Interviewer: The target is a Toll/interleukin-1 receptor domain-containing protein from Acinetobacter: MTEKTKIFISYSHKNENHFLALMAHLNAIAKYNNLEIFTDQIVDIGQDLDETIQNNLKNAHMVVCIVSTDYLNSDYCVRKELEIAVEKQVIDNTKIFPIIAEECIWKRTYFGNIKCAPKDGVPVSKYENIESTYLTIVDQLMNQIERNREVEAEKKKRA

The starting binder is a nanobody: QVQLVESGGGLVQAGGSLRLSCAASGRTFGIRLMGWFRQAQGKEREFVATIRRSDGTTYYTNSVKGRFTISRDDATNTVYLQMNSLKPEDTAIYYCAALVLYYLGGNYPLKFKMYWGQGTQVTVSS

Predicted structure:
């Protein structure tokens, strides 16, 4: 059986509208593309929240960040999710996929030094149709997943 | 802003051992990870081992698990790589690396930057 690509969505509760727009498209294709999707919101109900979120993050192949002022102000998103994702990128080549959702100071942060979606980091909120913009972003995400799978397949042949 | 100096490389017979050292100097307060990468002739640089500064958690690439051990001395910002049961396939230039996180006030991450040493040759003869 082909293992699923595990995607962790890192976002602020205050950006629920962006999260839902992304998930509408991503969920529609997840089954057909072997995707397993995790988020920090699933664990809010009386569980050992930090440990469960960290385990899901530890196992992720890709971390999608919905970037906004609220994201950047969230200690949990930055200290507990983004920092870990960057460390994992060094250790096991986990990929970070940043989405600039709202106007914010992202260019003066780490995100200003890497490629972000949408194109040129134009915030999703500046587009006329947010839902069609997230469809385009999901297509970009799938293209990167397919490239990651090809790279991993080539490494196994050479091992 | 961060300088990394490796030592301990050399020539060794298969089955032998070497111990690499890497000392960090300069503005070391932001170091989150320190560790080792290697590059064999004709291959891309690959991750070998790293240790997290905050809690000492270690990570290894699969091909070295059980043979290599990374350790640290936080007082001197130094990491060590003990390499046992060396194989000809371990022949490479070994680079020390440090991942440094910089913040712009509060939680605004300014940069995540990798610093690299100059490398030290490890040659394992059959």
């Amino acid at each position: 059986m082909t293992e699923k690509t595990k995607i962790f969505i890192s976002y602020s509760h205050k950006n629920e509208n962006h999260f839902l727009a992304l998930m509408a498209h991503l969920n529609a294709i997840a089954k057909y593309n072997n995707l397993e999707i995790f988020t920090d919101q699933i664990v809010d109900i009386g569980q050992d929240l930090d440990e469960t979120i960290q385990n899901n993050l530890k196992n992720a192949h890709m971390v999608v960040c919905i970037v906004s002022t609220d994201y950047l102000n969230s200690d949990y998103c930055v200290r507990k999710e983004l920092e870990i994702a960057v460390e994992k990128q060094v250790i096991d080549n986990t990929k970070i996929f940043p989405i600039i959702a709202e106007e914010c100071i992202w260019k003066r942060t780490y995100f200003g030094n890497i490629k972000c979606a949408p194109k040129d980091g134009v915030p999703v909120s500046k587009y006329e149709n947010i839902e069609s913009t997230y469809l385009t972003i999901v297509d970009q995400l799938m293209n990167q997943i397919e490239r990651n799978r090809e790279v991993e397949a080539e490494k196994k042949k050479r091992a | 802003q961060v300088q990394l100096v490796e030592s301990g490389g050399g020539l060794v017979q298969a089955g032998g051992s070497l111990r690499l050292s890497c000392a960090a100097s300069g503005r070391t307060f932001g170091i989150r990870l320190m560790g080792w990468f290697r590059q064999a002739q004709g291959k891309e640089r690959e991750f070998v081992a790293t240790i997290r500064r905050s809690d000492g958690t270690t990570y290894y690439t699969n091909s070295v698990k059980g043979r290599f051990t990374i350790s640290r001395d936080d007082a001197t910002n130094t990491v060590y790589l003990q390499m046992n049961s060396l194989k000809p396939e371990d022949t490479a230039i070994y680079y020390c690396a440090a991942l440094v996180l910089y913040y712009l006030g509060g939680n605004y991450p300014l940069k995540f930057k990798m610093y690299w040493g100059q490398g030290t040759q490890v040659t394992v003869s059959s």

Numbering runs sequentially along each chain. How does this design sit?

Designer: None of these binders has been made or assayed, so every structure and binding effect is a prediction. The binder's Arg32 and Arg52 form salt bridges with an acidic patch, target Glu83 and Glu87. Further along that helix, target Val86, Val90 and Ile91 are covered by the binder's framework and its three variable loops, the CDRs. CDR3 also reaches target Leu72 to Arg79 and hydrogen-bonds to the backbone of target Tyr110.

Interviewer: What does the first step, Tyr103His/Asn107Glu/Phe112Pro in CDR3, do?

Designer: Predicted binding is weaker, so the start remains the running best. Tyr103 lay against target Val78, Arg79 and Glu83 and hydrogen-bonded to Glu83, whereas histidine only bonds to Arg79. Glu107 gives up the asparagine's hydrogen bonds to target Asp75 and Arg79, and Pro112 no longer reaches target Glu83. Any of these losses could contribute.

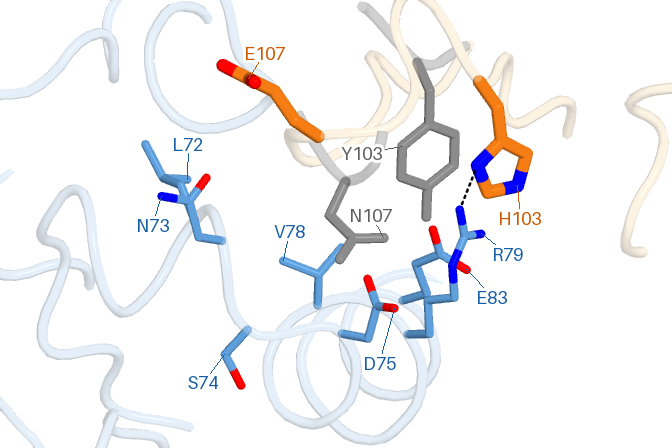
Asn107Glu and Tyr103His near target Asp75, Arg79 and Glu83, with old side chains gray, new ones orange and target residues blue. In every panel, a dashed line is a polar contact in that particular model; the text counts only contacts that most of the models share.

Interviewer: And Tyr59Trp, in CDR2?

Designer: It strengthens predicted binding and becomes the running best. Both rings rest on target Ile91, so no new partner appears. The larger indole may cover that hydrophobic side chain more fully.

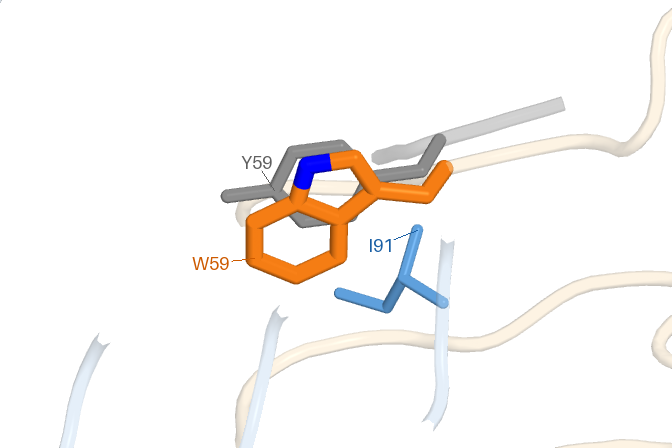
Tyr59Trp beside target Ile91.

Interviewer: How does Leu33Phe/Trp59Tyr/Phe112Tyr fare?

Designer: Predicted binding is much weaker. In CDR1, Leu33 touched target Glu87 and Val90, but phenylalanine keeps only Glu87. Tyr59 meets target Lys58 as well as Ile91, yet it undoes the previous favorable change. Tyr112 stays on target Val86 and Tyr110. The binder's Arg32 also ends up near target Arg79, where the two positive charges may repel.

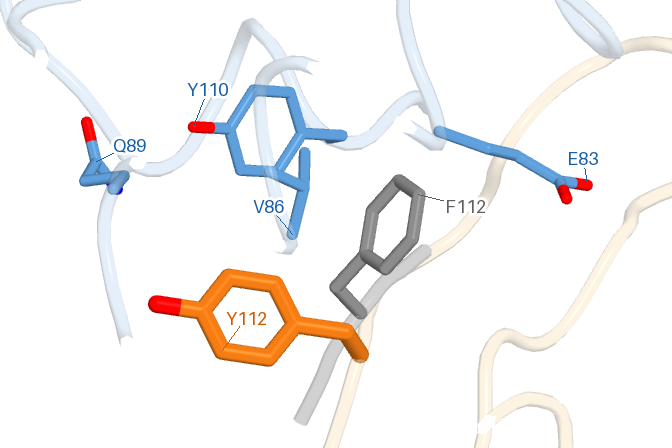
Phe112Tyr among target Glu83, Val86, Gln89 and Tyr110.

Interviewer: What about Arg32Leu/Arg52Gly, in CDR1 and CDR2?

Designer: That pair greatly weakens predicted binding, and the binder can no longer be placed reliably. The arginines paired with target Glu83 and Glu87 respectively, and neither leucine nor glycine can form a salt bridge. Lost charge pairing is the likely cause, though each arginine's share is unknown.

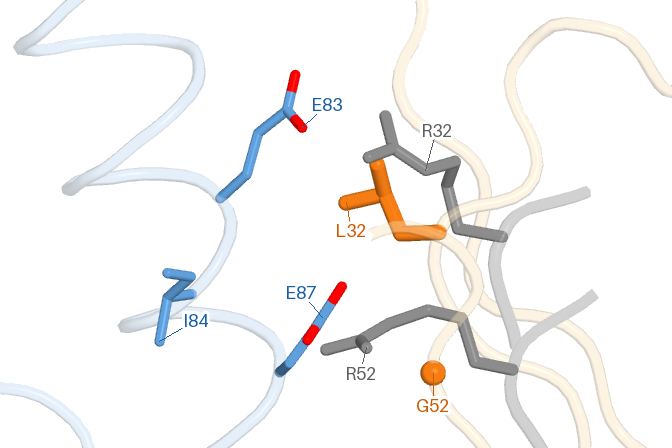
Arg32Leu and Arg52Gly with target Glu83, Ile84 and Glu87.

Interviewer: Back in CDR3, what comes of Asn107Gly/Tyr108Ile?

Designer: Stronger predicted binding, and both changes are carried forward. Gly107 only grazes the target, losing hydrogen bonds to its Asp75 and Arg79. Ile108 keeps target Leu72 and trades Ile105 for Thr109. Meanwhile, the binder's Tyr103 gains a hydrogen bond to target Arg79 as Gly106 loses one. Perhaps a flexible glycine and a compact hydrophobic neighbor let the loop settle better, but neither can be credited alone.

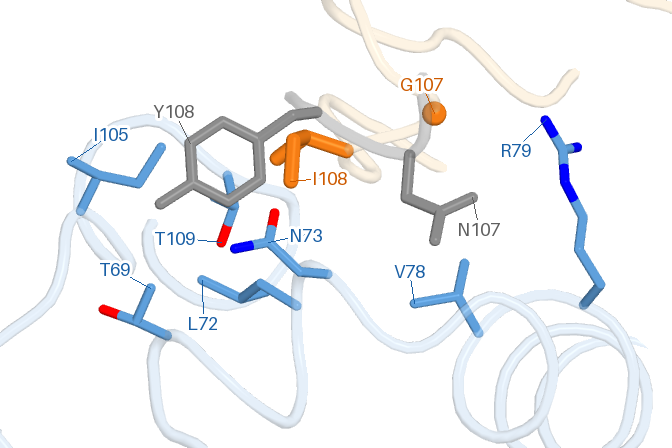
Asn107Gly and Tyr108Ile near target Leu72, Arg79, Ile105 and Thr109.

Interviewer: What happens with Phe112Tyr/Met114Phe, further along that loop?

Designer: The design is predicted to bind much more weakly. Tyr112 holds target Val86 and Tyr110 but loses Leu82, while Phe114 sits on target Val90 as methionine did. Elsewhere, the binder's Leu99 leaves target Val86, and its Tyr103 loses target Arg79 while settling against Glu83. The added bulk may be displacing neighboring side chains.

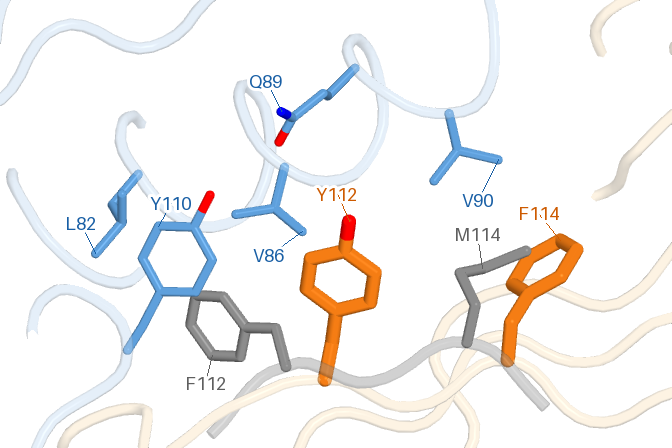
Phe112Tyr and Met114Phe with target Leu82, Val86, Val90 and Tyr110.

Interviewer: And Arg52Lys/Met114Tyr?

Designer: Predicted binding is far weaker, with no dependable structure to inspect. Arg52 paired with target Glu87, and Met114 lay on target Val90. Lysine keeps the charge but lacks arginine's reach and forked hydrogen-bonding group, and tyrosine again puts a rigid ring at 114. Either could be responsible.

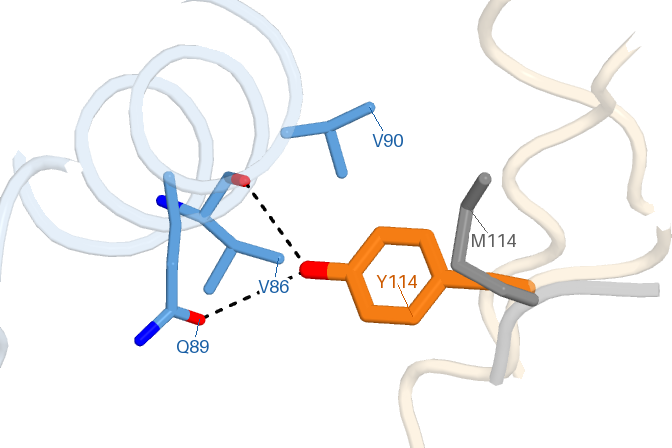
Met114Tyr with target Val86, Gln89 and Val90.

Interviewer: Where does Phe29Asp/Met114Leu lead?

Designer: Predicted binding is essentially unchanged, so the running best stays. Position 29, in CDR1, has no lasting contact with the target as either residue. Leucine takes over methionine's place on target Val90, which suggests that an aliphatic side chain of similar size is acceptable there.

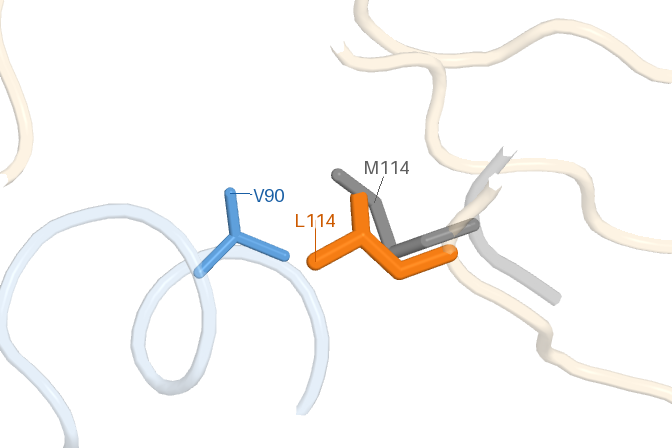
Met114Leu beside target Val90.

Interviewer: What about Phe29Asp/Lys113Pro/Met114Leu?

Designer: This step gives stronger predicted binding, and all three changes join the running best. Leu114 again rests on target Val90, and positions 29 and 113 make no steady contact before or after, so contacts don't explain the gain. Lys113Pro is the only difference from the previous step. Proline restricts the backbone and may, in this combination, hold CDR3 nearer its bound shape.

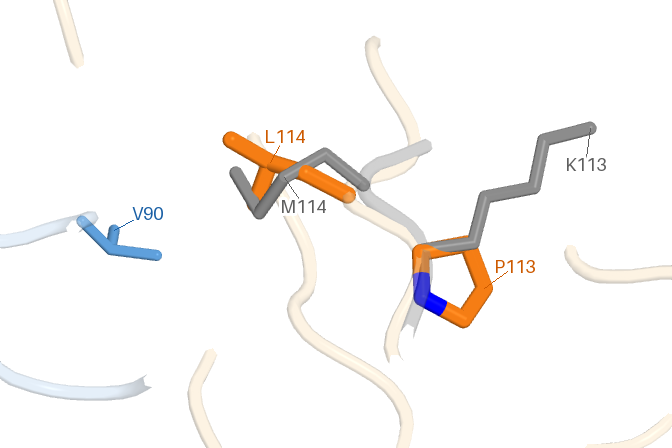
Met114Leu and Lys113Pro with target Val90.

Interviewer: How does Arg32Gly/Tyr103Glu/Pro109Tyr compare?

Designer: It is much weaker in predicted binding, and the binder shifts position. All three sites disengage. Arg32 had salt bridges to target Glu83 and Glu87, and Tyr103 had hydrogen bonds to target Arg79 and Glu83. Pro109 nestled among target Leu72, Val78 and Leu82, with a backbone bond to target Tyr110. Removing a positive charge and adding a negative one probably suits the acidic patch poorly, and tyrosine may not fit the proline's niche.

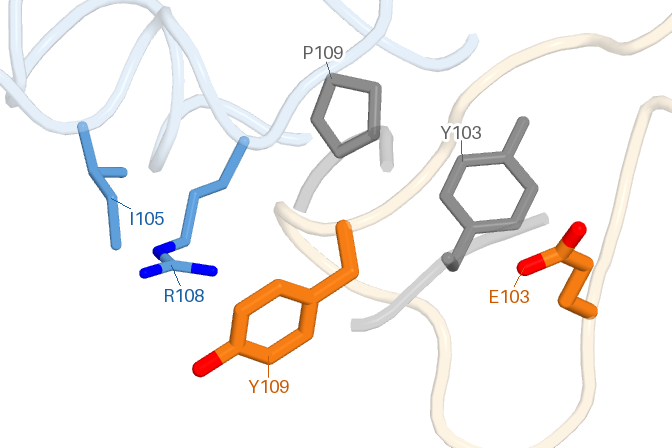
Pro109Tyr and Tyr103Glu with target Ile105 and Arg108, the old binder overlaid on the new pose.

Interviewer: What follows from Leu99His/Leu104Tyr, both in CDR3?

Designer: Predicted binding weakens sharply. Leu99 spanned target Val86, Glu87 and Val90, whereas the more polar histidine keeps only Val90. Tyr104 does lie against target Ile105 and Arg108, where leucine merely brushed Arg108. However, the binder's Phe37 comes off target Val90, and its Phe47 and Thr50 come off target Ile91. The added contact apparently cannot repay those hydrophobic losses.

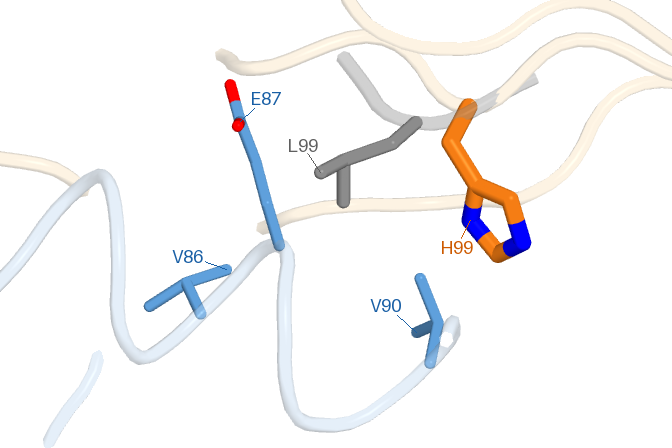
Leu99His with target Val86, Glu87 and Val90.

Interviewer: And Arg32Lys/Ile108Asp?

Designer: The prediction is for far weaker binding. Despite its charge, Lys32 only skims target Glu83 and Glu87, where arginine formed salt bridges. Asp108 loses target Leu72 and Thr109, plausibly because a carboxylate is a poor partner for nonpolar surface. The binder's neighboring Pro109 also loses target Leu72 and Val78, although its Leu110 picks up target Val78 and Thr109.

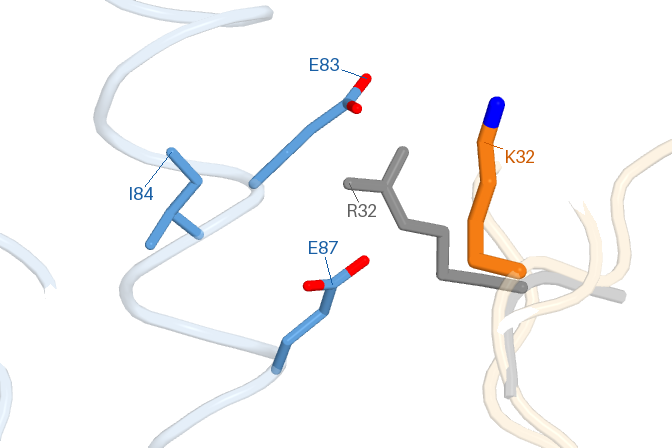
Arg32Lys with target Glu83, Ile84 and Glu87.

Interviewer: What does Gly107Tyr/Ile108Pro/Leu110Pro do in CDR3?

Designer: It leaves predicted binding much weaker. Tyr107 finds target Asn73, but Pro108 loses target Leu72 and Thr109. The binder's Pro110 touches target Val78 and keeps the backbone bond to target Tyr110. Its Pro109, though, loses its own bond to that tyrosine, along with target Val78 and Leu82. Three consecutive prolines may force an unsuitable shape on the loop.

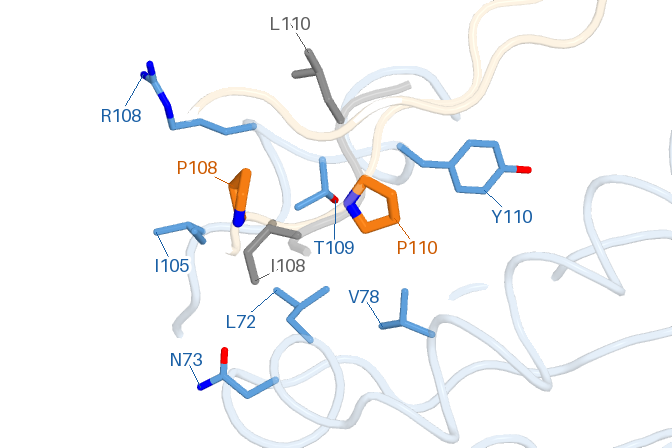
Leu110Pro and Ile108Pro near target Leu72, Val78, Thr109 and Tyr110.

Interviewer: How about Leu99Ile/Leu110Ile/Phe112Leu?

Designer: Binding is predicted to be far weaker, and no trustworthy arrangement emerges. Leu99 and Phe112 together covered target Leu82, Val86 and Val90, while the binder's Leu110 bonded to the backbone of target Tyr110. All the replacements are hydrophobic, so shape probably matters: isoleucine branches closer to the backbone, and leucine lacks phenylalanine's broad ring.

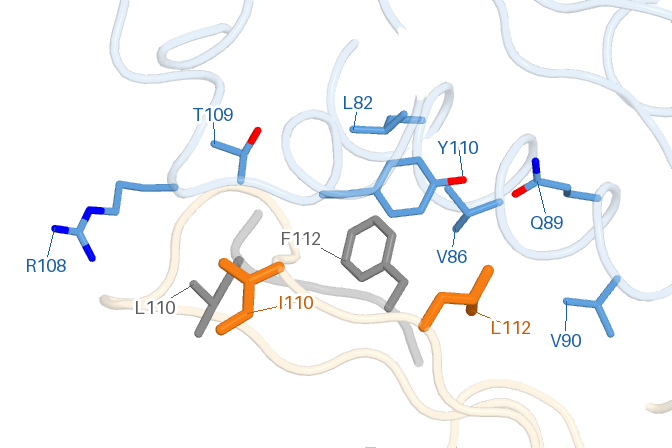
Leu110Ile and Phe112Leu with target Leu82, Val86, Thr109 and Tyr110.

Interviewer: What is the result of Arg52Ile/Trp59Ile/Leu99Asn?

Designer: Much weaker predicted binding, with a placement too uncertain to read new contacts from. Ile52 cannot replace the salt bridge to target Glu87, Ile59 offers less surface to target Ile91, and Asn99 is polar where leucine met target Val86 and Val90. Each is a plausible cost, but this step cannot separate them.

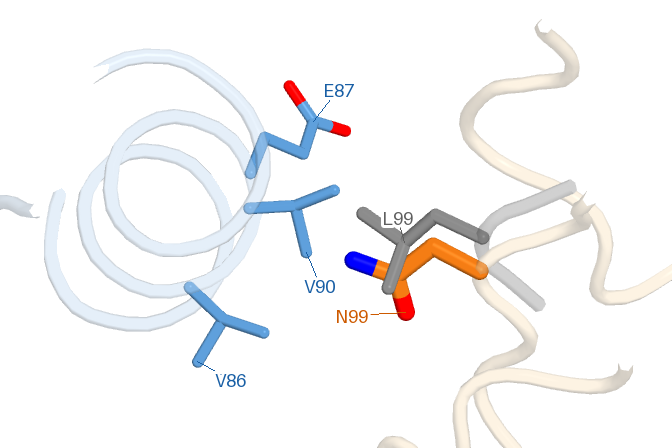
Leu99Asn with target Val86, Glu87 and Val90.

Interviewer: And Phe112Tyr on its own?

Designer: Predicted binding is about the same, and the running best keeps phenylalanine. Either ring lies against target Leu82, Val86 and Tyr110, so the hydroxyl seems tolerated. The earlier losses involving this change may therefore owe more to its companions, Leu33Phe/Trp59Tyr and Met114Phe, although the surrounding sequence differed then.

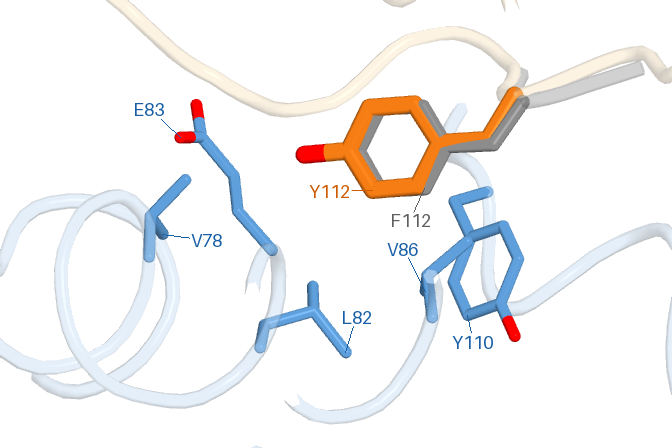
Phe112Tyr among target Leu82, Val86 and Tyr110.

Interviewer: What does Gly107Arg bring?

Designer: No appreciable difference in predicted binding, so glycine stays. Glycine grazed target Val78 and Arg79, and arginine adds only glancing contacts with target Leu72, Asn73 and Asp75. Target Arg79 swaps its hydrogen bond from the binder's Tyr103 to the Gly106 backbone. The long side chain seems to find no firm partner.

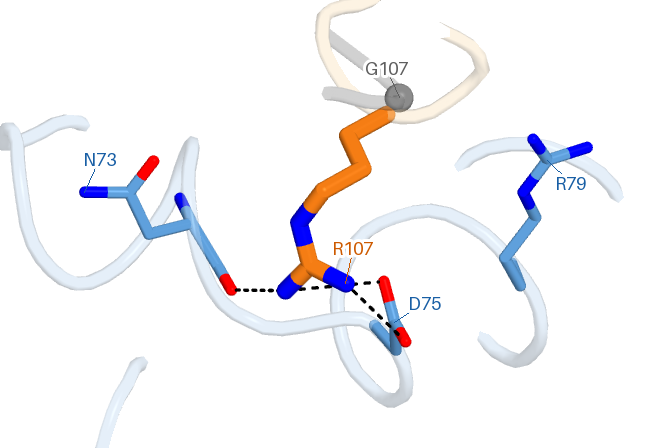
Gly107Arg near target Asn73, Asp75 and Arg79.

Interviewer: Which design is best overall?

Designer: The one carrying Phe29Asp/Tyr59Trp/Asn107Gly/Tyr108Ile/Lys113Pro/Met114Leu. Its predicted binding is much stronger than the start's, and its interface is modelled with confidence. Its sequence is: QVQLVESGGGLVQAGGSLRLSCAASGRTDGIRLMGWFRQAQGKEREFVATIRRSDGTTWYTNSVKGRFTISRDDATNTVYLQMNSLKPEDTAIYYCAALVLYYLGGGIPLKFPLYWGQGTQVTVSS

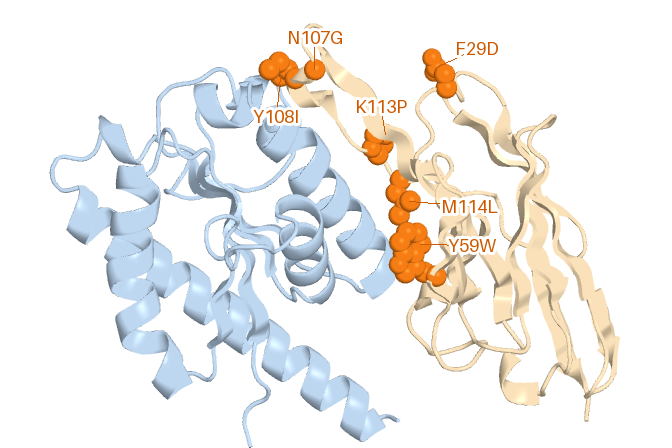
The whole final complex, with the target pale blue, the binder pale orange and side chains that differ from the start as orange spheres.

Interviewer: So what does this target want from a binder?

Designer: The predictions favor arginines at binder positions 32 and 52, facing target Glu83 and Glu87, with Tyr103 hydrogen-bonding to target Arg79 and Glu83. Beside these, they favor closely fitted hydrophobic cover: leucines at binder positions 33 and 99, and leucine or methionine at 114, around target Val90, plus tryptophan at 59 on target Ile91. The framework's Phe37 and Phe47 complete that cover. Binder position 112 takes phenylalanine or tyrosine against target Leu82, Val86 and Tyr110.

Elsewhere in CDR3, they favor Gly107 together with Ile108 near target Leu72, Pro109 and Leu110 bonding to the backbone of target Tyr110, and proline at 113 even without a contact.

The things to avoid are less certain, because the changes that weakened predicted binding came in groups. The predictions argue against replacing the arginines, even with lysine, and against aromatic rings at binder positions 33 or 114, polar residues at 99, acidic ones at 103 or 108, and extra prolines flanking Pro109.